Mutating a minibinder against an N-acetyltransferase domain-containing protein

The target was an N-acetyltransferase domain-containing protein, possibly a single domain of it.

Target sequence: MHKLHFKKFEATDFSPYFQLVSNERVMAQITERAIPLEEAQNDYEKLLRRNEKHKLFGSYKVYDSATNEFIGLGHVTVNEDNVKEAEIGYMILPEHWGKRYGSYIARELIEIAKQTDVNVLKAIIDPNNIPSRKILLNAGFTSDIVCEIDGLPGEILSIYI

The site combined strands bearing both hydrophobic and charged side chains with neighboring loops and helices. The binder, 63 residues long, met it mainly through an N-terminal loop and its first and third helices.

Starting binder: MDFEDFIFPFGSFLLARYAKKKFGSPDNLREYLKSLDPGSPEYRFYRRAYFLMRLLERERERQ

The two are predicted to dock like this:
């Protein structure tokens, strides 16, 4: 298995970011729509500003160290209303699904978060997304709440670190 | 289809905060949703934002 590298997104990295967020399959369980170019450019500026606010919190490019192939994005995002809490998440290009990258990325994001002052990590999923749920449970997350809101199922899982 | 390496993601705290700033409350956002075409990308985006606001709200109520 090749090592994955994590490096914060920089001003020159818009193209791989847009490759992810403009993909309907990637965004299906996030915003339920692909993000159009102008909106993605605006969001990217905000992403860069968040990356500058803290050494470790923010969004990271994920790429294969041997091939330099772009795999996806991982993030650790602090809750500004409770700074001891952060959310983790990731997006993987569809051609890289089913290669166990999700498990690798999830573990690395937890290790990044352990280097901060955060006590708890949250992940928010569709509980019917069995593969993602299994990744989180295997990483030590436990389910906090499962509910349905206007016909949309949701689950929040957490791990104390 | 196998979605094993795919997880729900990107800045749920950020999307919910954005919606709170723009609309003030989940009820206001729900009213706004009524003005949108249910088949539109805008409707799906704001429905997801509403969903996240409510989900996070229910988690707080359980604390």
């Amino acid at each position: 298995m090749h090592k994955l590298h994590f490096k914060k997104f920089e001003a020159t990295d818009f193209s791989p970011y847009f490759q992810l967020v403009s993909n309907e399959r990637v965004m299906a369980q996030i915003t339920e729509r692909a993000i159009p170019l102008e909106e993605a450019q605006n969001d990217y500026e905000k992403l860069l500003r968040r990356n500058e606010k803290h050494k470790l919190f923010g969004s990271y490019k994920v790429y294969d160290s041997a091939t330099n192939e772009f795999i996806g994005l991982g993030h650790v995002t602090v809750n500004e209303d409770n700074v001891k809490e952060a959310e983790i998440g990731y997006m993987i290009l569809p051609e890289h699904w089913g290669k166990r990258y999700g498990s690798y990325i999830a573990r690395e994001l937890i290790e990044i978060a352990k280097q901060t002052d955060v006590n708890v990590l949250k992940a928010i999923i569709d509980p019917n997304n069995i593969p993602s749920r299994k990744i989180l449970l295997n990483a030590g997350f436990t389910s906090d709440i499962v509910c349905e809101i206007d016909g949309l199922p949701g689950e929040i899982l957490s791990i104390y670190i | 289809m196998d979605f094993e390496d795919f997880i729900f993601p990107f800045g749920s705290f950020l999307l919910a905060r954005y919606a709170k700033k723009k609309f003030g409350s989940p009820d206001n956002l729900r009213e706004y949703l009524k003005s949108l075409d249910p088949g539109s990308p805008e409707y799906r985006f704001y429905r997801r934002a509403y969903f996240l606001m409510r989900l996070l709200e229910r988690e707080r109520e359980r604390q």

All structures and binding effects described here were computed, and none was measured. Each step mutated the template, meaning the best design up to that point.

1. F6→Y basically pushed predicted binding nowhere. In the binder's N-terminal loop, F6 had rested on target V26, Q29 and W97, whereas tyrosine lay elsewhere and only grazed target K46. Losing that packing at no apparent cost suggested it had not been a firm anchor. The starting design remained the template.

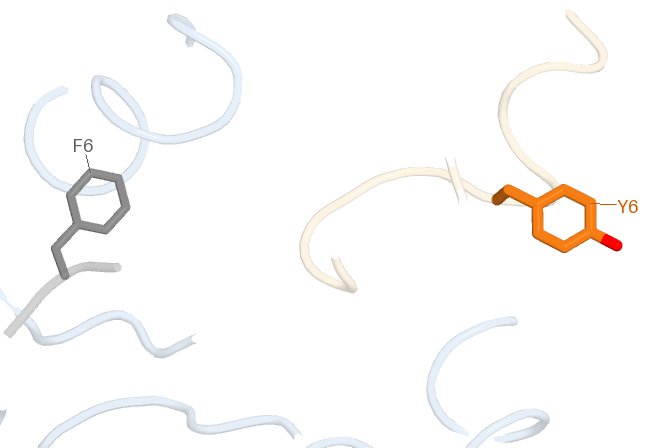
F6→Y with the old binder laid onto the new pose, the old side chain gray and the new orange; target residues, blue in close-ups, were too distant to draw. In every panel, a dashed line is a polar contact in that particular model; only those that persist from model to model count as bonds in the text.

2. When R17→Q was modeled, the complex was stabilized. Glutamine in helix 1 kept the contact with target E80 but gave up the salt bridge to target D81, which binder K20 took over. The acid thus still had a partner, though that exchange did not clearly explain the gain, especially as helix 3 lost contacts with target T31, E32 and R33. Q17 was carried forward.

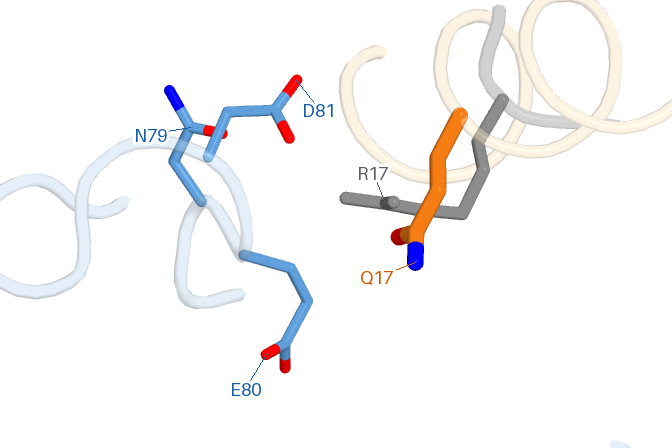
R17→Q beside target N79, E80 and D81.

3. With E59→D applied to the binder, predicted binding stayed flat. The pose shifted, but the shorter acid in helix 3 still paired with target K122 and still lay near target E85 and D144. The same mix of attraction and repulsion probably persisted. The template kept E59.

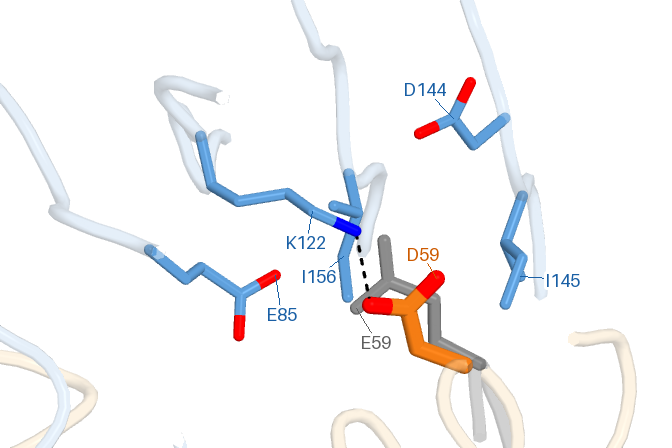
E59→D with target E85, K122, D144, I145 and I156.

4. The predicted effect of L55→E on binding was strongly unfavorable. Leucine in helix 3 had lain against target G154 and I156, and the mutant could not be placed reliably on the target. A likely cause was the cost of stripping water from a carboxylate to press it onto a nonpolar surface. The mutation was dropped.

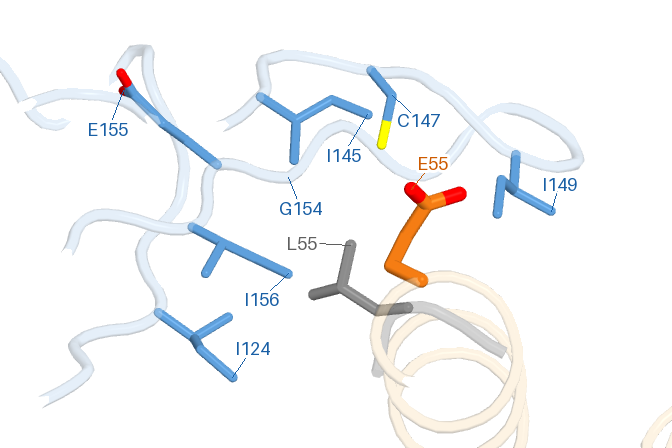
L55→E among target residues including I149, G154 and I156.

5. For E4→K, the binding outlook was likely neutral. The loop glutamate had only brushed target S132, and lysine found no lasting partner, so the reversed charge apparently had little to act on. E4 stayed.

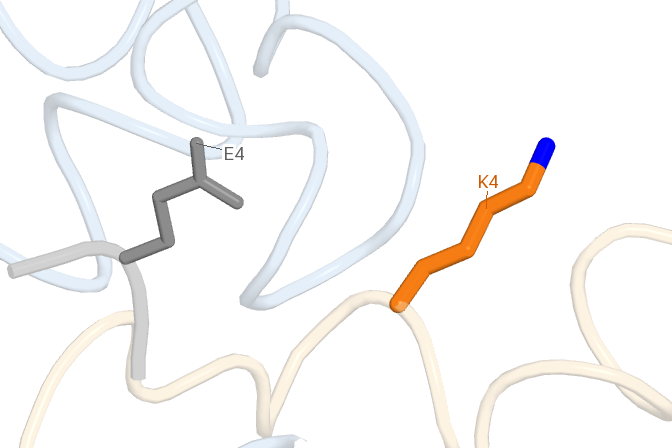
E4→K with the old binder laid onto the new pose and no target residue near enough to draw.

6. G11→S pushed predicted binding upward. Glycine, just before helix 1, had scarcely reached target E87, while serine hydrogen-bonded to it. The pose shifted, and binder F8 settled against target L47, R50 and H75. Serine is less flexible than glycine, so the new bond and a steadier loop may both have helped. S11 entered the template.

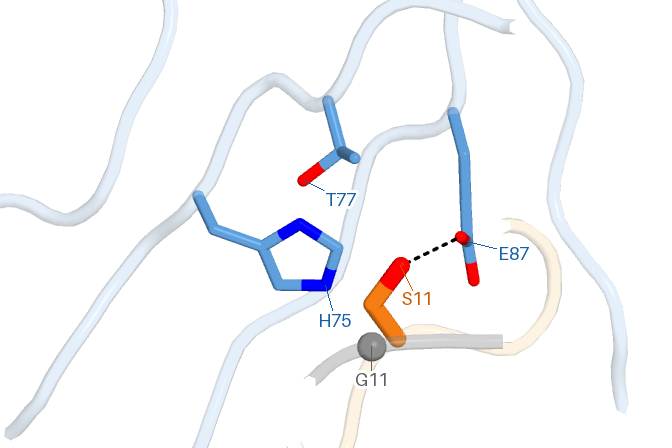
G11→S with target H75, T77 and E87.

7. When F13→A, R44→K and E59→L were modeled together, the complex was greatly destabilized. In helix 1, alanine kept the backbone hydrogen bond to target E87 but lost the ring's packing across target N79, E85, A86, E87 and K122. In helix 3, K44 touched target E32 as arginine had, while L59 lay on target D144, I145 and I156 without the salt bridge to target K122. The pose also moved. Lost bulk at position 13 was a plausible cause, but was not isolated. None of the mutations was kept.

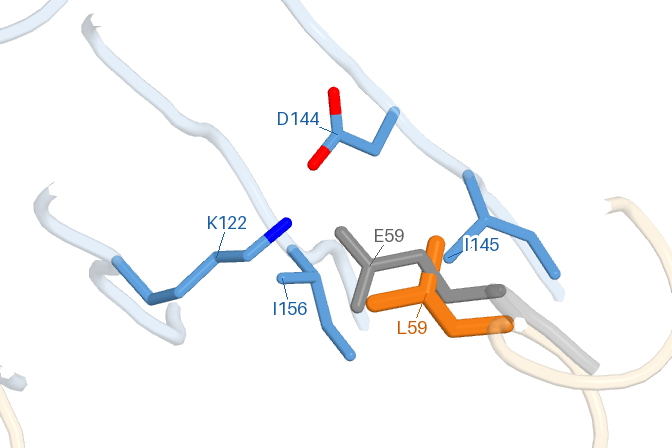
E59→L with target K122, D144, I145 and I156.

8. With I7→P, L56→F and E59→Y applied, predicted binding went up. In helix 3, L56 had hardly met target I156, whereas phenylalanine reached both it and target I124. Y59 replaced the salt bridge to target K122 with a hydrogen bond and lay across target D144, I145 and I156, removing a negative charge from beside that aspartate. Loop position 7 stayed marginal, with proline just skimming target R50. Fuller packing and less repulsion could explain the gain, though no single mutation could be credited. All three joined the template.

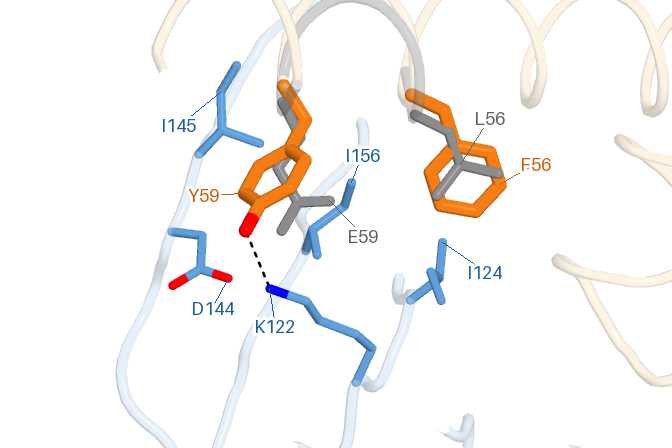
E59→Y and L56→F with target K122, I124, D144, I145 and I156.

9. F10→G, S11→G and F56→L together had an unfavorable computed effect on binding. The loop's F10 had filled a hydrophobic pocket of target Y17, V21, M27, I30 and M91, and glycine offered only a backbone hydrogen bond to target H75. G11 lost the bond to target E87, and L56 made only glancing contact with target I124 and I156. Any of these losses might have contributed. The template was unchanged.

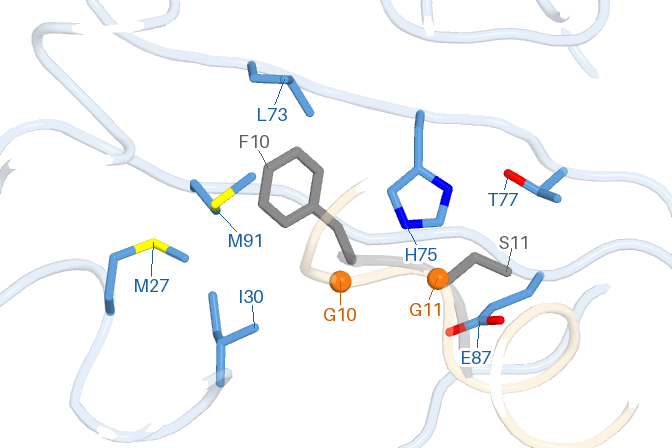
F10→G and S11→G among target residues including M27, I30, H75, E87 and M91.

10. The modeled outlook for S12→A was neutral. At the start of helix 1, alanine lost the side-chain hydrogen bond to target E87 but kept the backbone bond and the contact with target I124. The hydroxyl therefore seemed dispensable. Without a gain, the template retained S12.

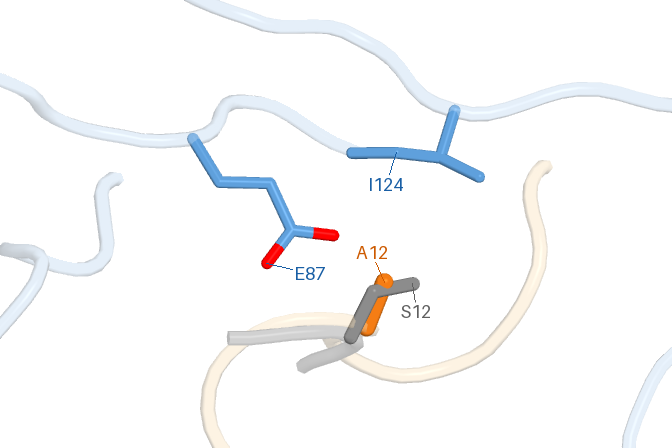
S12→A with target E87 and I124.

11. F6→Y, now on the updated template, basically left predicted binding where it was. Tyrosine leaned on target K46, which phenylalanine had merely grazed, and binder R47 gained a salt bridge to target D150. These additions brought no evident benefit, and F6 stayed.

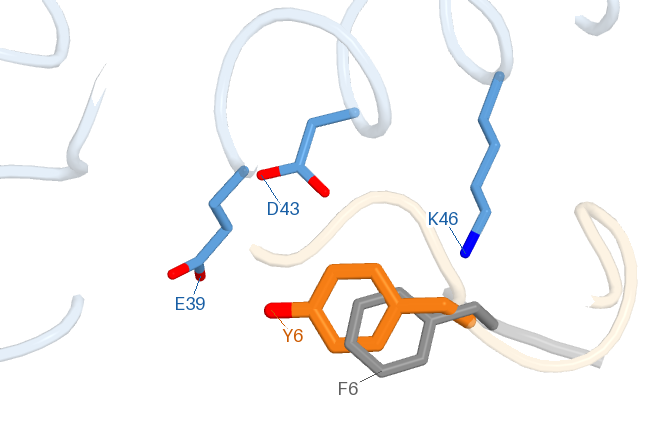
F6→Y with target E39, D43 and K46.

12. When F8→I was modeled, the complex was essentially unaffected. Isoleucine held on to target L47 and R50 but not H75, while binder F10 traded target V21 and M27 for L47 and H75. The loop appeared able to rearrange around a smaller hydrophobic residue. F8 was retained.

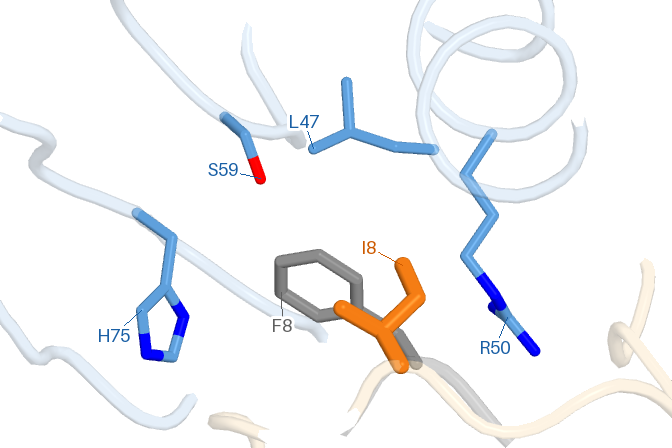
F8→I with target L47, R50, S59 and H75.

13. With F51→M applied, binding was predicted to stay level. Methionine in helix 3 covered target I149, L152 and G154 as the ring had, missing only P153. A flexible nonpolar chain seemed an adequate substitute here, but it was not adopted.

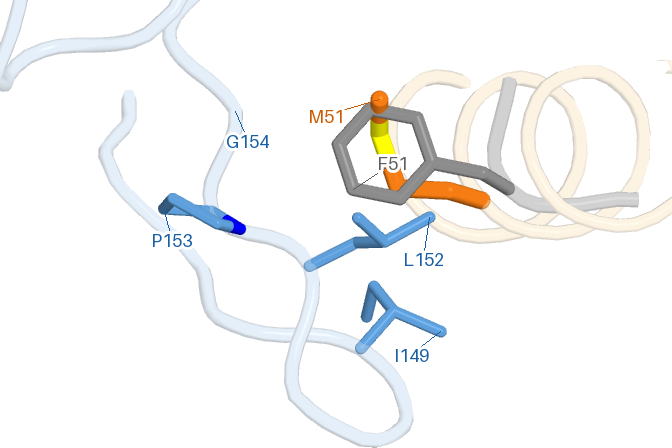
F51→M with target I149, L152, P153 and G154.

14. The computed effect of F10→I, F13→I and R58→I on binding was about null. I10 touched target L73, H75 and M91, leaving much of the ring's pocket. I13 kept target N79 and E87, including the backbone bond, but lost the wider packing. In helix 3, I58 added target I145 to the arginine's contacts with C147 and I149. Gains may have offset losses, or each may have been small. The template stood.

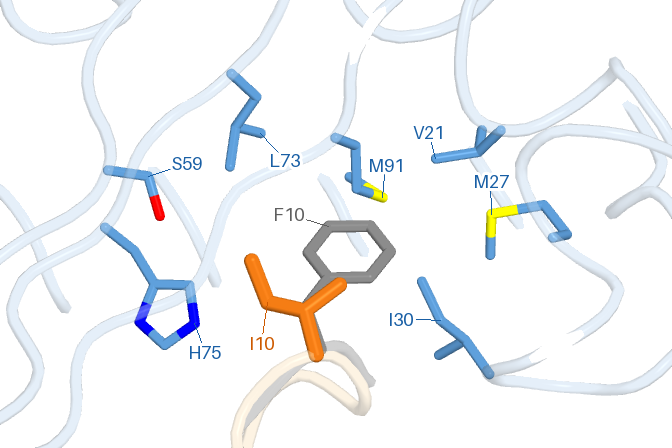
F10→I among target residues including V21, M27, I30, L73, H75 and M91.

15. For E4→K on the current template, the prediction was neutral. Glutamate had no stable partner, while lysine rested against target E39 without forming a salt bridge. Nearby loop contacts came and went, consistent with a loosely held N-terminus. The mutation was set aside.

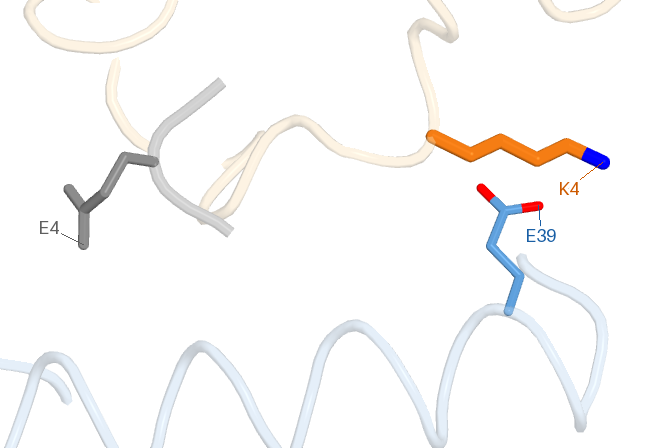
E4→K near target E39, with the old binder laid onto the new pose.

16. K20→R moved predicted binding in neither direction. The helix 1 lysine had lost its salt bridge to target D81 in step 8 and now hardly reached it. Arginine made no consistent contact, so the position seemed peripheral in this pose. K20 remained.

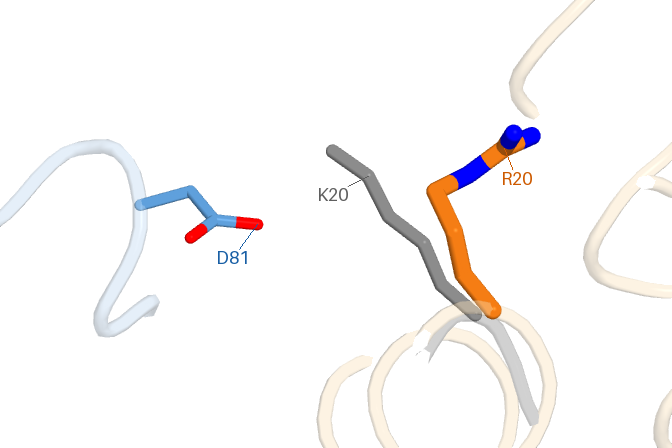
K20→R near target D81.

17. When L55→Y was modeled, the complex was severely destabilized. Tyrosine extended the leucine's footprint on target G154 and I156 to I145, C147, I149 and E155, and hydrogen-bonded to the target backbone at I145, G154 and E155. These richer contacts did not explain the result. Crowding by the larger, more polar side chain was one possibility, since binder F51 lost target G154 and binder F8 lost target H75. L55 was kept.

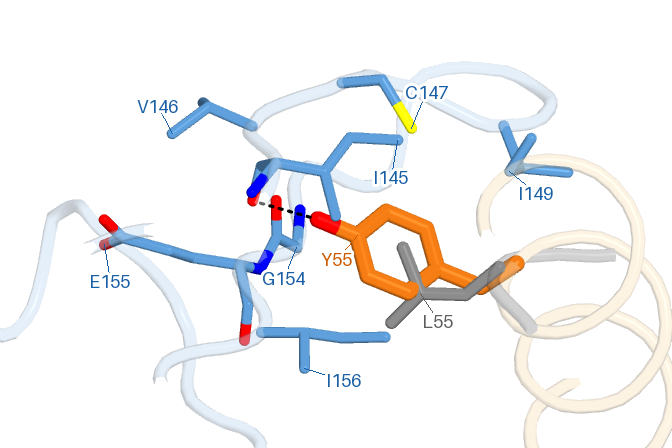
L55→Y among target residues including I145, C147, I149, G154, E155 and I156.

18. With F13→L, R47→M and F51→Y applied, computed binding stayed flat. L13, like isoleucine earlier, kept target N79 and E87 and the backbone bond. In helix 3, M47 lost the salt bridge to target E32, while Y51 stayed on target I149 and L152 and hydrogen-bonded to the backbone of target P153. A new salt bridge between binder R54 and target D150 may have helped offset the losses. None was carried forward.

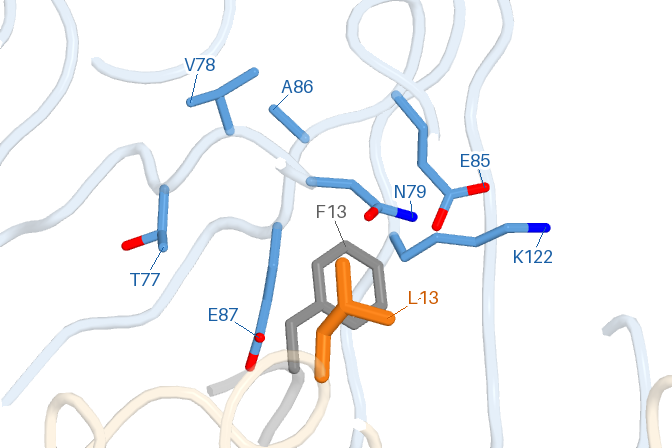
F13→L among target residues including N79, E85, A86, E87 and K122.

19. The predicted binding outlook for F10→L was neutral. Leucine kept target I30 and M91, gave up Y17, V21 and M27, and picked up target L73 and a backbone hydrogen bond to target H75. The pocket apparently accepted more than one hydrophobic shape. The template kept F10.

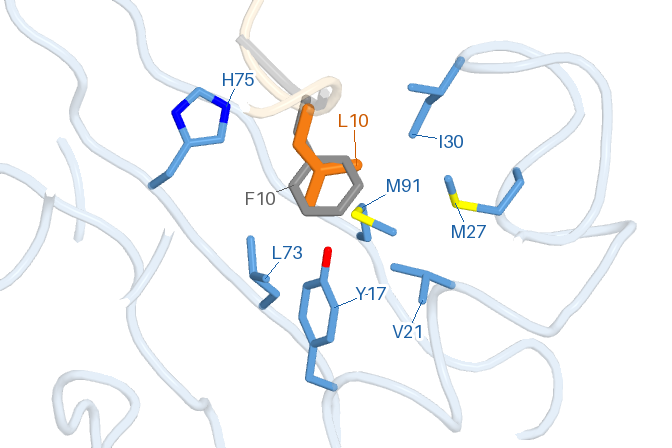
F10→L with target Y17, V21, M27, I30, L73, H75 and M91.

The best design overall was the template from step 8, carrying I7→P, G11→S, R17→Q, L56→F and E59→Y. It was predicted to bind far better than the start, and its interface was modeled with confidence.

Final binder: MDFEDFPFPFSSFLLAQYAKKKFGSPDNLREYLKSLDPGSPEYRFYRRAYFLMRLFERYRERQ

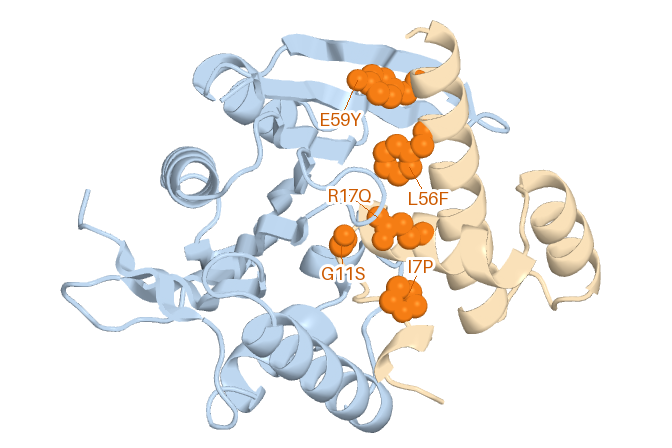
The final complex, with the target pale blue, the binder pale orange and the side chains that differ from the start as orange spheres.

The predictions favored a binder that held two neighboring surfaces. On the first, the loop and the start of helix 1 supplied hydrophobic side chains: position 8 against target L47 and R50, position 10 in the pocket around target M91, and position 13 over target N79 and E87. Phenylalanine served at each, and the leucine or isoleucine replacements tried were tolerated, some only as part of combinations. Serine was preferred to glycine at 11, where it joined the backbone of binder residues 12 and 13 in bonding to target E87. Glutamine was favored over arginine at 17, for unclear reasons.

On the second, helix 3 covered target I124 and the stretch from D144 to I156. The models favored leucine at 55, accepted an aromatic residue or methionine at 51, and preferred F56 and Y59, which arrived together with P7. They argued most clearly against an acid or a bulky polar ring at 55, and also against combinations that cut position 10 to glycine or 13 to alanine. The swaps tried at binder positions 4, 6 and 20 made little predicted difference, and extra contacts alone were no assurance of better predicted binding.